The target was a helix-turn-helix domain protein.

Target sequence: MKGEDKLSFPENLARLQTERGETNYRLAKEIDVSQTSIKNWKESVCRPHPRQVKKLAKHYGVTVDVLLKSSDGQ

Starting antibody Fv, with the heavy (H:) and light (L:) chains each numbered sequentially: VH: QVQLQQWGAGLLKPSETLSLTCGVYGESSSYYLLSWVRQPPGKRLEWIGEIDNDGRTYYHPSLKSRVTISLDMSKNQFSLNLTSVTAADTAVYFCAREDLEEDPRLDPWGQGTLVTVSS VL: DIQMTQSPSFVSASVGDRVTITCRASQGIDDELAWYQQKPGKAPKLVIYAADKLQSGVPSRFSGSGSGTEFTLTISSLQPEDFATYYCQHSKNGISFGQGTKLEIK

A model of the two together, with the target as the first chain:
Amino acid sequence: MKGEDKLSFPENLARLQTERGETNYRLAKEIDVSQTSIKNWKESVCRPHPRQVKKLAKHYGVTVDVLLKSSDGQ
Amino acid sequence: QVQLQQWGAGLLKPSETLSLTCGVYGESSSYYLLSWVRQPPGKRLEWIGEIDNDGRTYYHPSLKSRVTISLDMSKNQFSLNLTSVTAADTAVYFCAREDLEEDPRLDPWGQGTLVTVSS
Amino acid sequence: DIQMTQSPSFVSASVGDRVTITCRASQGIDDELAWYQQKPGKAPKLVIYAADKLQSGVPSRFSGSGSGTEFTLTISSLQPEDFATYYCQHSKNGISFGQGTKLEIK
């Protein structure tokens, strides 16, 4: 059973983006990446570089943990 | 309060493999990058690559075919291997750390290791 | 890639002088810039981070300013121990260093 190591970054990113009502275009511009990068991150095609995770955390005003870790059952 | 100390052989012949290790000591955050940087005599600092706390590596494109950076979590050590060395690889090699929970910077640095590739 | 260009490459100045070193990034890097001091035979030492924040233990005669693409390091009253080479560094898309500015004290 896989419950002890849940990394929910794609789901957390999508949630935070939806809460802000922001497009991939707007987010991509704010953190200086391509819209394709954001799409790929949300679809788990690739993982962002740790510095990009840090920029996302700063953009949303959350810690890296909030962005990387699952809040199981939410 | 984190300290880095590095070691490894400093004299190599052409075609050998450079191998350096850096130990990480003291309290540290759980999110970080560990980097290798080199400085040829009288030249600028050159970033070689880095490894994150999950073991993912990122290398400078000009070196990626010869470089391996590895992390040993049980010993709090990370290493640099650079294969097929030539005289152009003669440099002082430094390890350095970036705390991902703070503003971007390399602090602390290791003490440096001069690696000389003989002719 | 983001290129970092420092100017001047070399400074000769007297104790007590005010010295300013400039670093220009080829693209905007917000405030994600650090300055390092390196003395011969030693590892680089962090002086300024986040463009304008003074590292603990560094004398207050050092200051940084700038954002976006142009940044400066200023030493307000030069001391003999400030002889060194100074490097700027960004980490936005990987890590890159400027070519360095060598500061000699007359």

All structures and binding effects described here are model predictions, and experiments might show otherwise.

The first design carried H:E50Y in CDR-H2, replacing a glutamate that hydrogen-bonded to target H49 and formed a salt bridge with target R51. In the prediction, it looked like a much worse binder than the incumbent, the best design so far, which at this point was the starting Fv. No reliable pose emerged. Tyrosine probably failed because it is bulky and offers the arginine no countercharge.

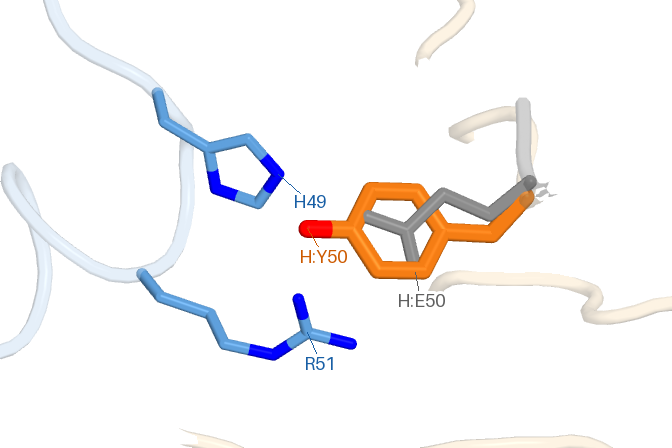
H:E50Y, laid onto the earlier design's pose beside target H49 and R51, with the old side chain gray, the new one orange and target residues blue. These views use one predicted model apiece and draw its polar contacts as dashes; the text counts only contacts that most of the models share.

H:R56S shortened a CDR-H2 arginine that lay against target R47, despite their like charges, and hydrogen-bonded to the backbone of target P48. Predicted binding strength was lower than for the incumbent, and the model could not place the variant with confidence. The long side chain's packing and polar reach may have been worth more than any relief from repulsion.

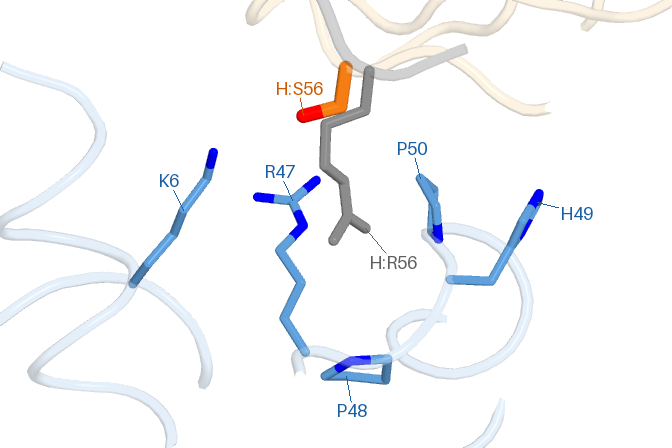
H:R56S with target K6, R47, P48, H49 and P50.

L:N93T altered a CDR-L3 asparagine that had no consistent contact with the target. Against the incumbent, the design was predicted to bind more strongly, and it took over that role. The threonine packed against target H49 and Q52 and made backbone hydrogen bonds with H49 and R51. Its branched side chain may have settled the loop against this stretch. That apparently outweighed losses elsewhere: H:Y31 no longer packed on target L68, nor L:K92 on target D32. L:K92 also left the vicinity of the like-charged target K55.

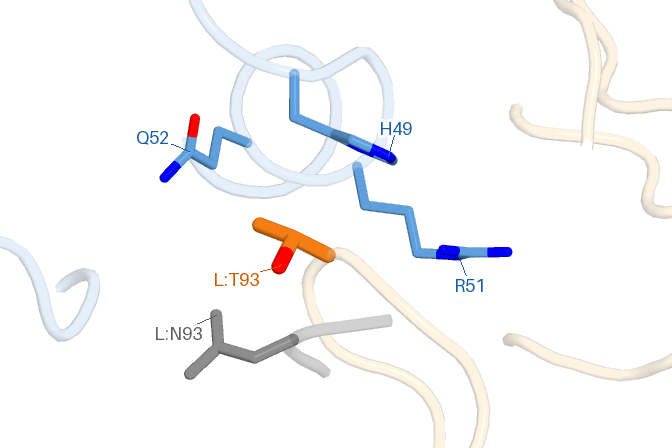
L:N93T with target H49, R51 and Q52.

H:R56F put an aromatic ring in place of the arginine resting against target R47. Modelled binding went down. The phenylalanine still packed on R47, the like-charge pairing was gone, and H:D52 gained a salt bridge to R47, so the contacts did not explain the decline. One possibility is that arginine, unlike serine or phenylalanine, combines length with the ability to donate hydrogen bonds.

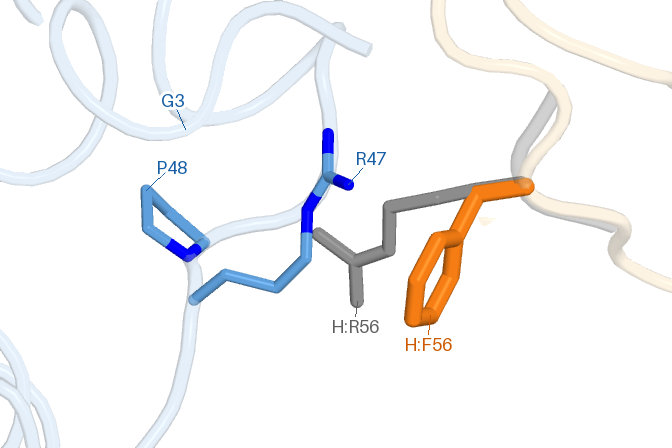
H:R56F with target G3, R47 and P48.

H:Y58Q replaced the CDR-H2 tyrosine that packed against target H49 and P50. On this prediction, the mutation would make binding much weaker. The complex had no well-defined arrangement. Histidine and proline both stack well against aromatic rings, and a flexible, polar glutamine was probably a poor substitute for that flat surface.

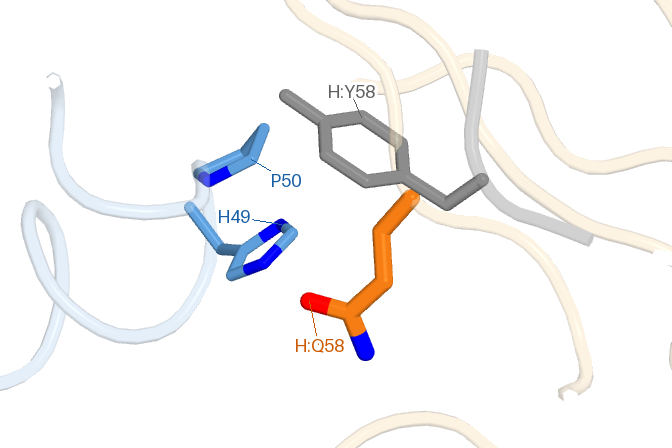
H:Y58Q with target H49 and P50.

H:L33F enlarged a CDR-H1 leucine that sat against target P50 and R51. The variant looked like a far worse binder than the incumbent in the model, which found no convincing pose. Since the side chain remained hydrophobic, shape was the likelier problem: a rigid ring may not fit where leucine did.

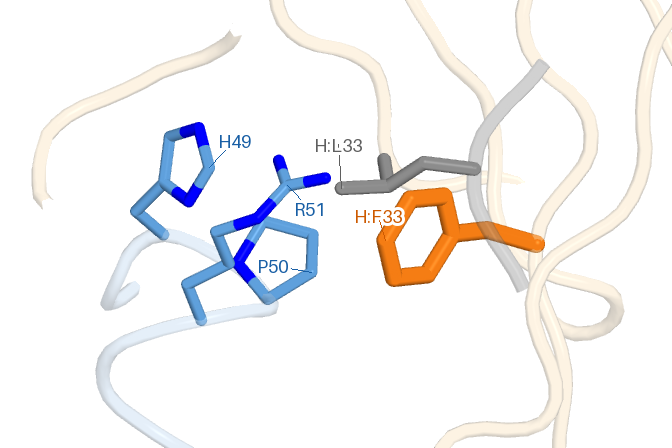
H:L33F with target H49, P50 and R51.

The next design was H:R56T+H:Y58V+L:K92E. The arginine had packed on target R47 and the tyrosine on target H49 and P50, while the CDR-L3 lysine had a salt bridge to target D32 and a backbone hydrogen bond to target R51. Computed binding strength was far below the incumbent's, and the placement was uncertain. No single mutation could be blamed, although the earlier substitutions at H:56 and H:58 made both positions plausible contributors.

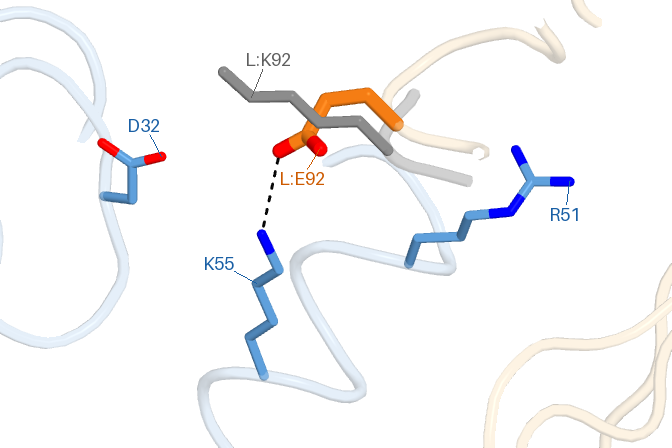
L:K92E, one of this design's mutations, with target D32, R51 and K55.

H:E98Y replaced a CDR-H3 glutamate that, like H:E50, formed a salt bridge with target R51. Set against the incumbent, it was predicted to be much weaker. No dependable structure of the complex resulted. The parallel with H:E50Y suggested that R51 favors carboxylates from both loops, though the bulk of tyrosine could also have hurt in each case.

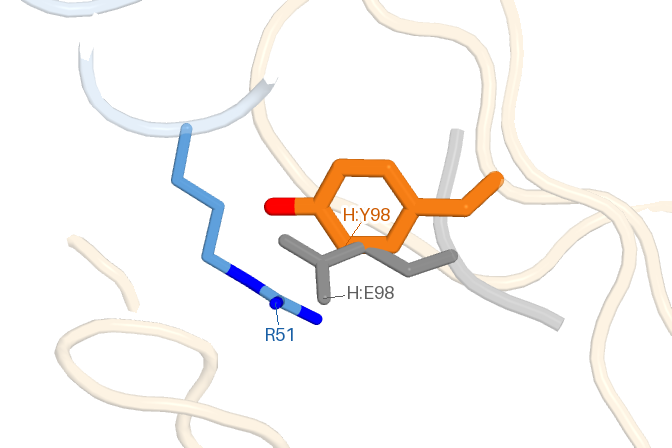
H:E98Y with target R51.

H:D99Y changed the neighboring aspartate, which only grazed target K54. Predicted binding fell sharply, and the variant had no settled position on the target. So slight a contact hardly accounted for the loss. The aspartate may have helped to shape CDR-H3, or added useful negative charge near a basic surface.

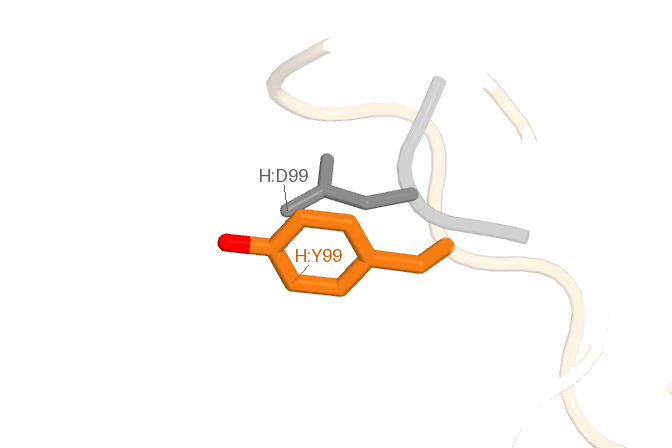
H:D99Y, with no target residue close enough to be drawn.

H:D52T exchanged a CDR-H2 aspartate that packed against target P50. According to the model, this would make binding much weaker. The resulting pose was too uncertain to interpret. Threonine is similar in size but neutral and branched close to the backbone, so it may have disturbed the local fit or removed a helpful charge near target R47.

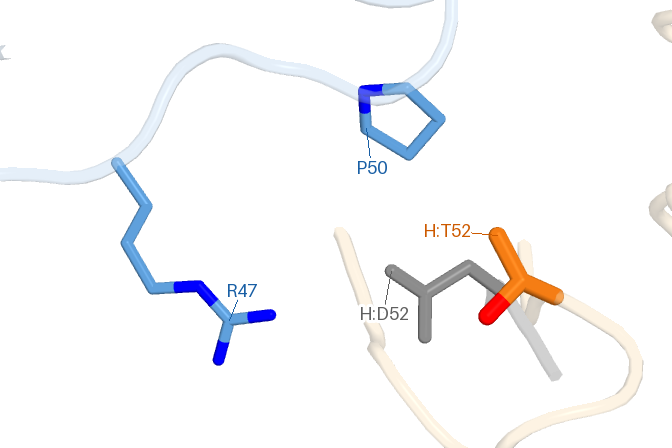
H:D52T with target R47 and P50.

H:D54N+H:Y58K+L:S91A altered an aspartate in marginal contact with target R47, the tyrosine against target H49 and P50, and a CDR-L3 serine packed on target R51. The design looked like a much worse binder than the incumbent in the calculation, and it lacked a credible pose. Losing the ring at H:58 and shifting the charge toward positive beside a basic patch were both plausible causes, but their effects could not be separated from that of L:S91A.

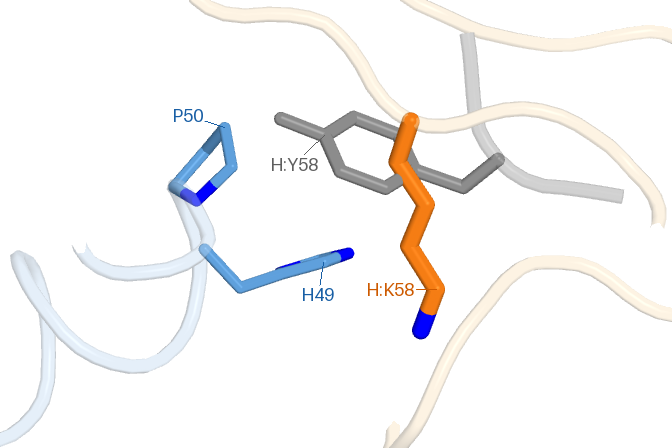
H:Y58K, one of this design's mutations, with target H49 and P50.

H:Y31V+H:L33Q+H:E98T changed CDR-H1 and CDR-H3 together. The tyrosine had packed on target P50 and V64 and hydrogen-bonded to the P50 backbone, the leucine had rested on P50 and R51, and the glutamate had paired with R51. Binding strength was predicted to be far lower than for the incumbent. The model did not dock the variant reliably. Nonpolar packing and a salt bridge were given up at once, and any of the mutations might have driven the loss.

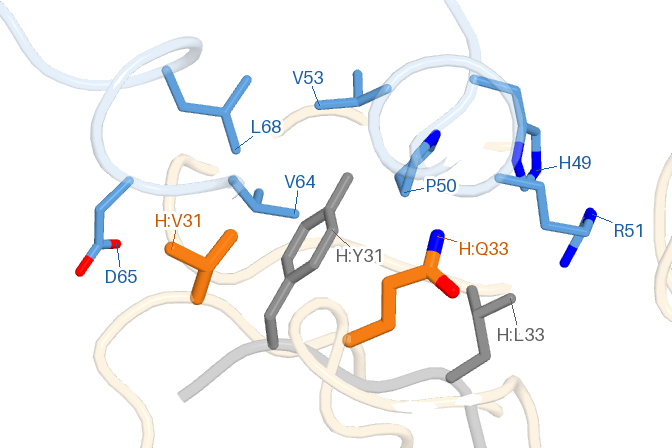
H:Y31V and H:L33Q with target H49, P50, R51, V53, V64, D65 and L68.

H:Y31K made a lone change to the tyrosine lying against target P50 and V64. Compared with the incumbent, its predicted binding was weaker. The lysine only brushed target V64 and D65 and formed no salt bridge with the aspartate. This largely nonpolar patch seemed better served by a broad ring than by a slender, charged chain.

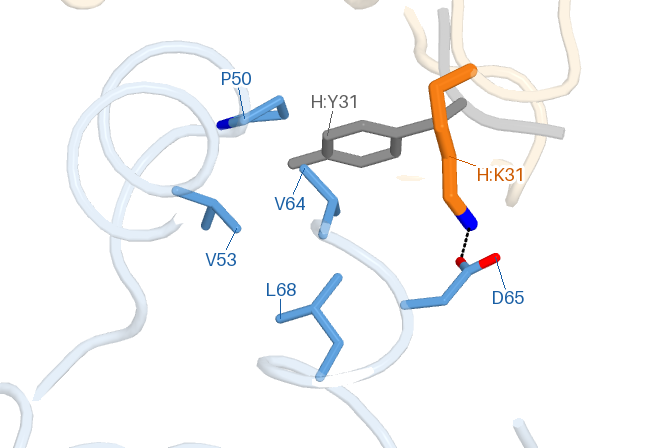
H:Y31K with target P50, V53, V64, D65 and L68.

H:L100T shortened a CDR-H3 leucine that packed against target R51. Computed binding dropped steeply, and no trustworthy pose was obtained. The stem of an arginine offers a nonpolar surface, which the smaller and more polar threonine probably covered less well.

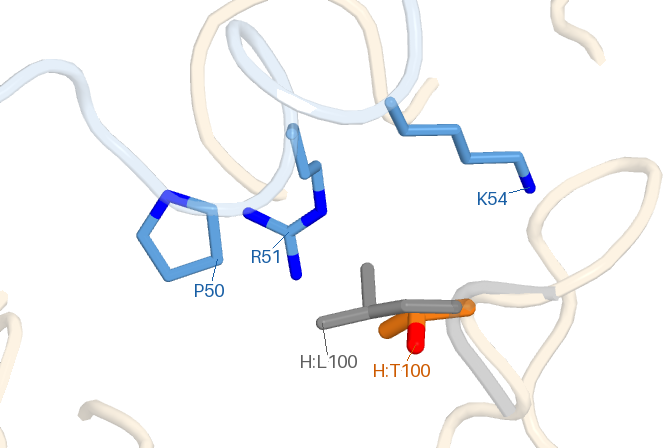
H:L100T, laid onto the earlier design's pose, with target P50, R51 and K54.

L:E32R reversed the charge of a CDR-L1 glutamate that formed a salt bridge with target K55. On this prediction, binding would be weaker. The new arginine sat near K55, turning an attractive pair into a repulsive one, which was the likely cause. H:Y31 regained its packing on target L68, but that evidently did not compensate.

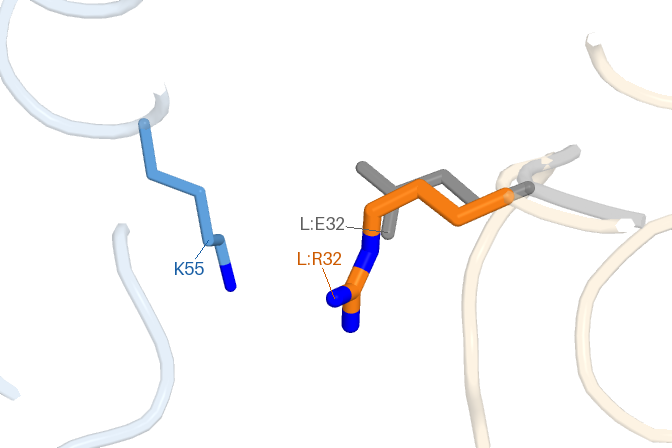
L:E32R with target K55.

H:Y58F removed the hydroxyl from the tyrosine packed against target H49 and P50. The variant looked like a better binder in the prediction and became the incumbent, retaining L:N93T. Phenylalanine kept the same packing. Elsewhere, H:R56 hydrogen-bonded to the backbone of target P48 and H:E101 to that of target V64, while H:Y31 lost its hydrogen bond to the P50 backbone and packed on L68. Taken with the glutamine, valine and lysine designs, this suggested that the ring was what mattered at H:58. Dropping the hydroxyl may have allowed a slightly different seating or spared the cost of shedding its water.

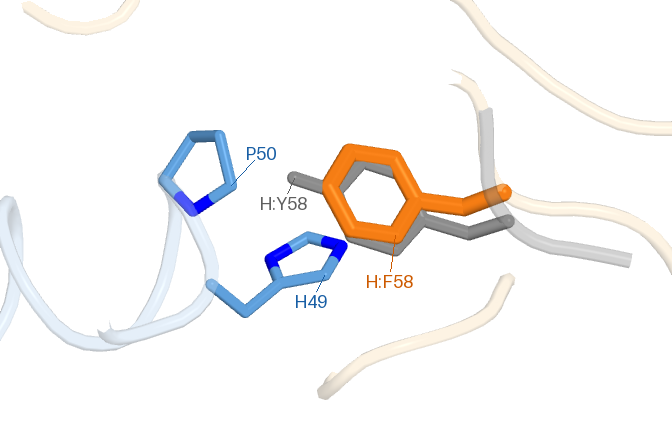
H:Y58F with target H49 and P50.

L:Q55E+L:K92D+L:I95V changed a CDR-L2 glutamine with no regular target contact, the lysine paired with target D32, and a CDR-L3 isoleucine packed on target R51. Predicted binding strength was higher than for the incumbent, and all three mutations were kept. L:E55 still made no consistent contact, L:D92 had a backbone hydrogen bond to R51 but no salt bridge, and L:V95 touched R51 only lightly. These contacts did little to explain the gain. A more negative light chain may have suited the basic target surface, but no mutation was isolated. The result also cautioned against blaming the earlier failure of the L:K92E combination on an acid at that position.

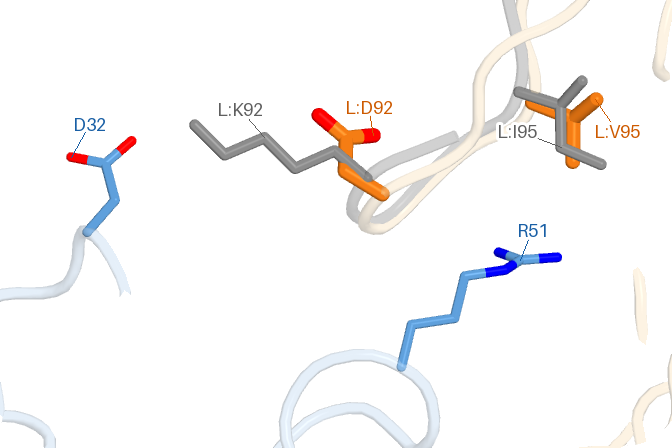
L:K92D and L:I95V with target D32 and R51.

This design, H:Y58F+L:Q55E+L:K92D+L:N93T+L:I95V, was the best overall. It was predicted to bind far better than the starting Fv, with a confidently modelled interface.

Final sequences: VH: QVQLQQWGAGLLKPSETLSLTCGVYGESSSYYLLSWVRQPPGKRLEWIGEIDNDGRTFYHPSLKSRVTISLDMSKNQFSLNLTSVTAADTAVYFCAREDLEEDPRLDPWGQGTLVTVSS VL: DIQMTQSPSFVSASVGDRVTITCRASQGIDDELAWYQQKPGKAPKLVIYAADKLESGVPSRFSGSGSGTEFTLTISSLQPEDFATYYCQHSDTGVSFGQGTKLEIK

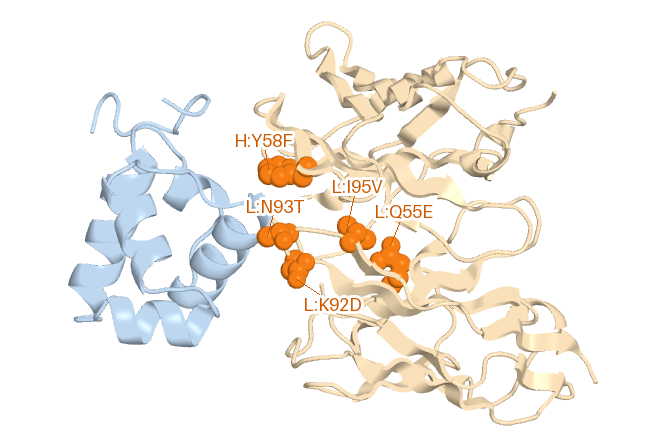
The whole final complex, with the target pale blue, the binder pale orange and the side chains that differ from the start shown as orange spheres.

The predictions favored a binder that closely enclosed target H49, P50 and R51, where a loop enters a helix. R51 was best met by the carboxylates of H:E50 and H:E98, with L:S91 and the backbone of L:D92 adding hydrogen bonds. The nearby packing called for leucines at H:33 and H:100, aspartate at H:52, an aromatic ring at H:58, preferably phenylalanine, and threonine at L:93.

Around that core, the favored design set acids against basic target residues: L:E32 against K55 and, although neither was tested alone, H:D54 against R47 and L:D31 against K58. H:Y31 covered target V64 and L68 and hydrogen-bonded to D65, with H:E101 bonding to the backbone nearby. Charge matching had its limits, since arginine remained the preferred residue at H:56 beside target R47, and the salt bridge to target D32 was dispensable in the final combination.

The predictions argued against replacing the acids around R51, enlarging H:L33, shortening H:L100, giving up the rings at H:31 or H:58, or facing target K55 with a positive charge. They also warned against treating a residue such as H:D99 as free to change merely because it made little contact. The gains came from conservative changes beside the core and from a combination that made the light chain more acidic.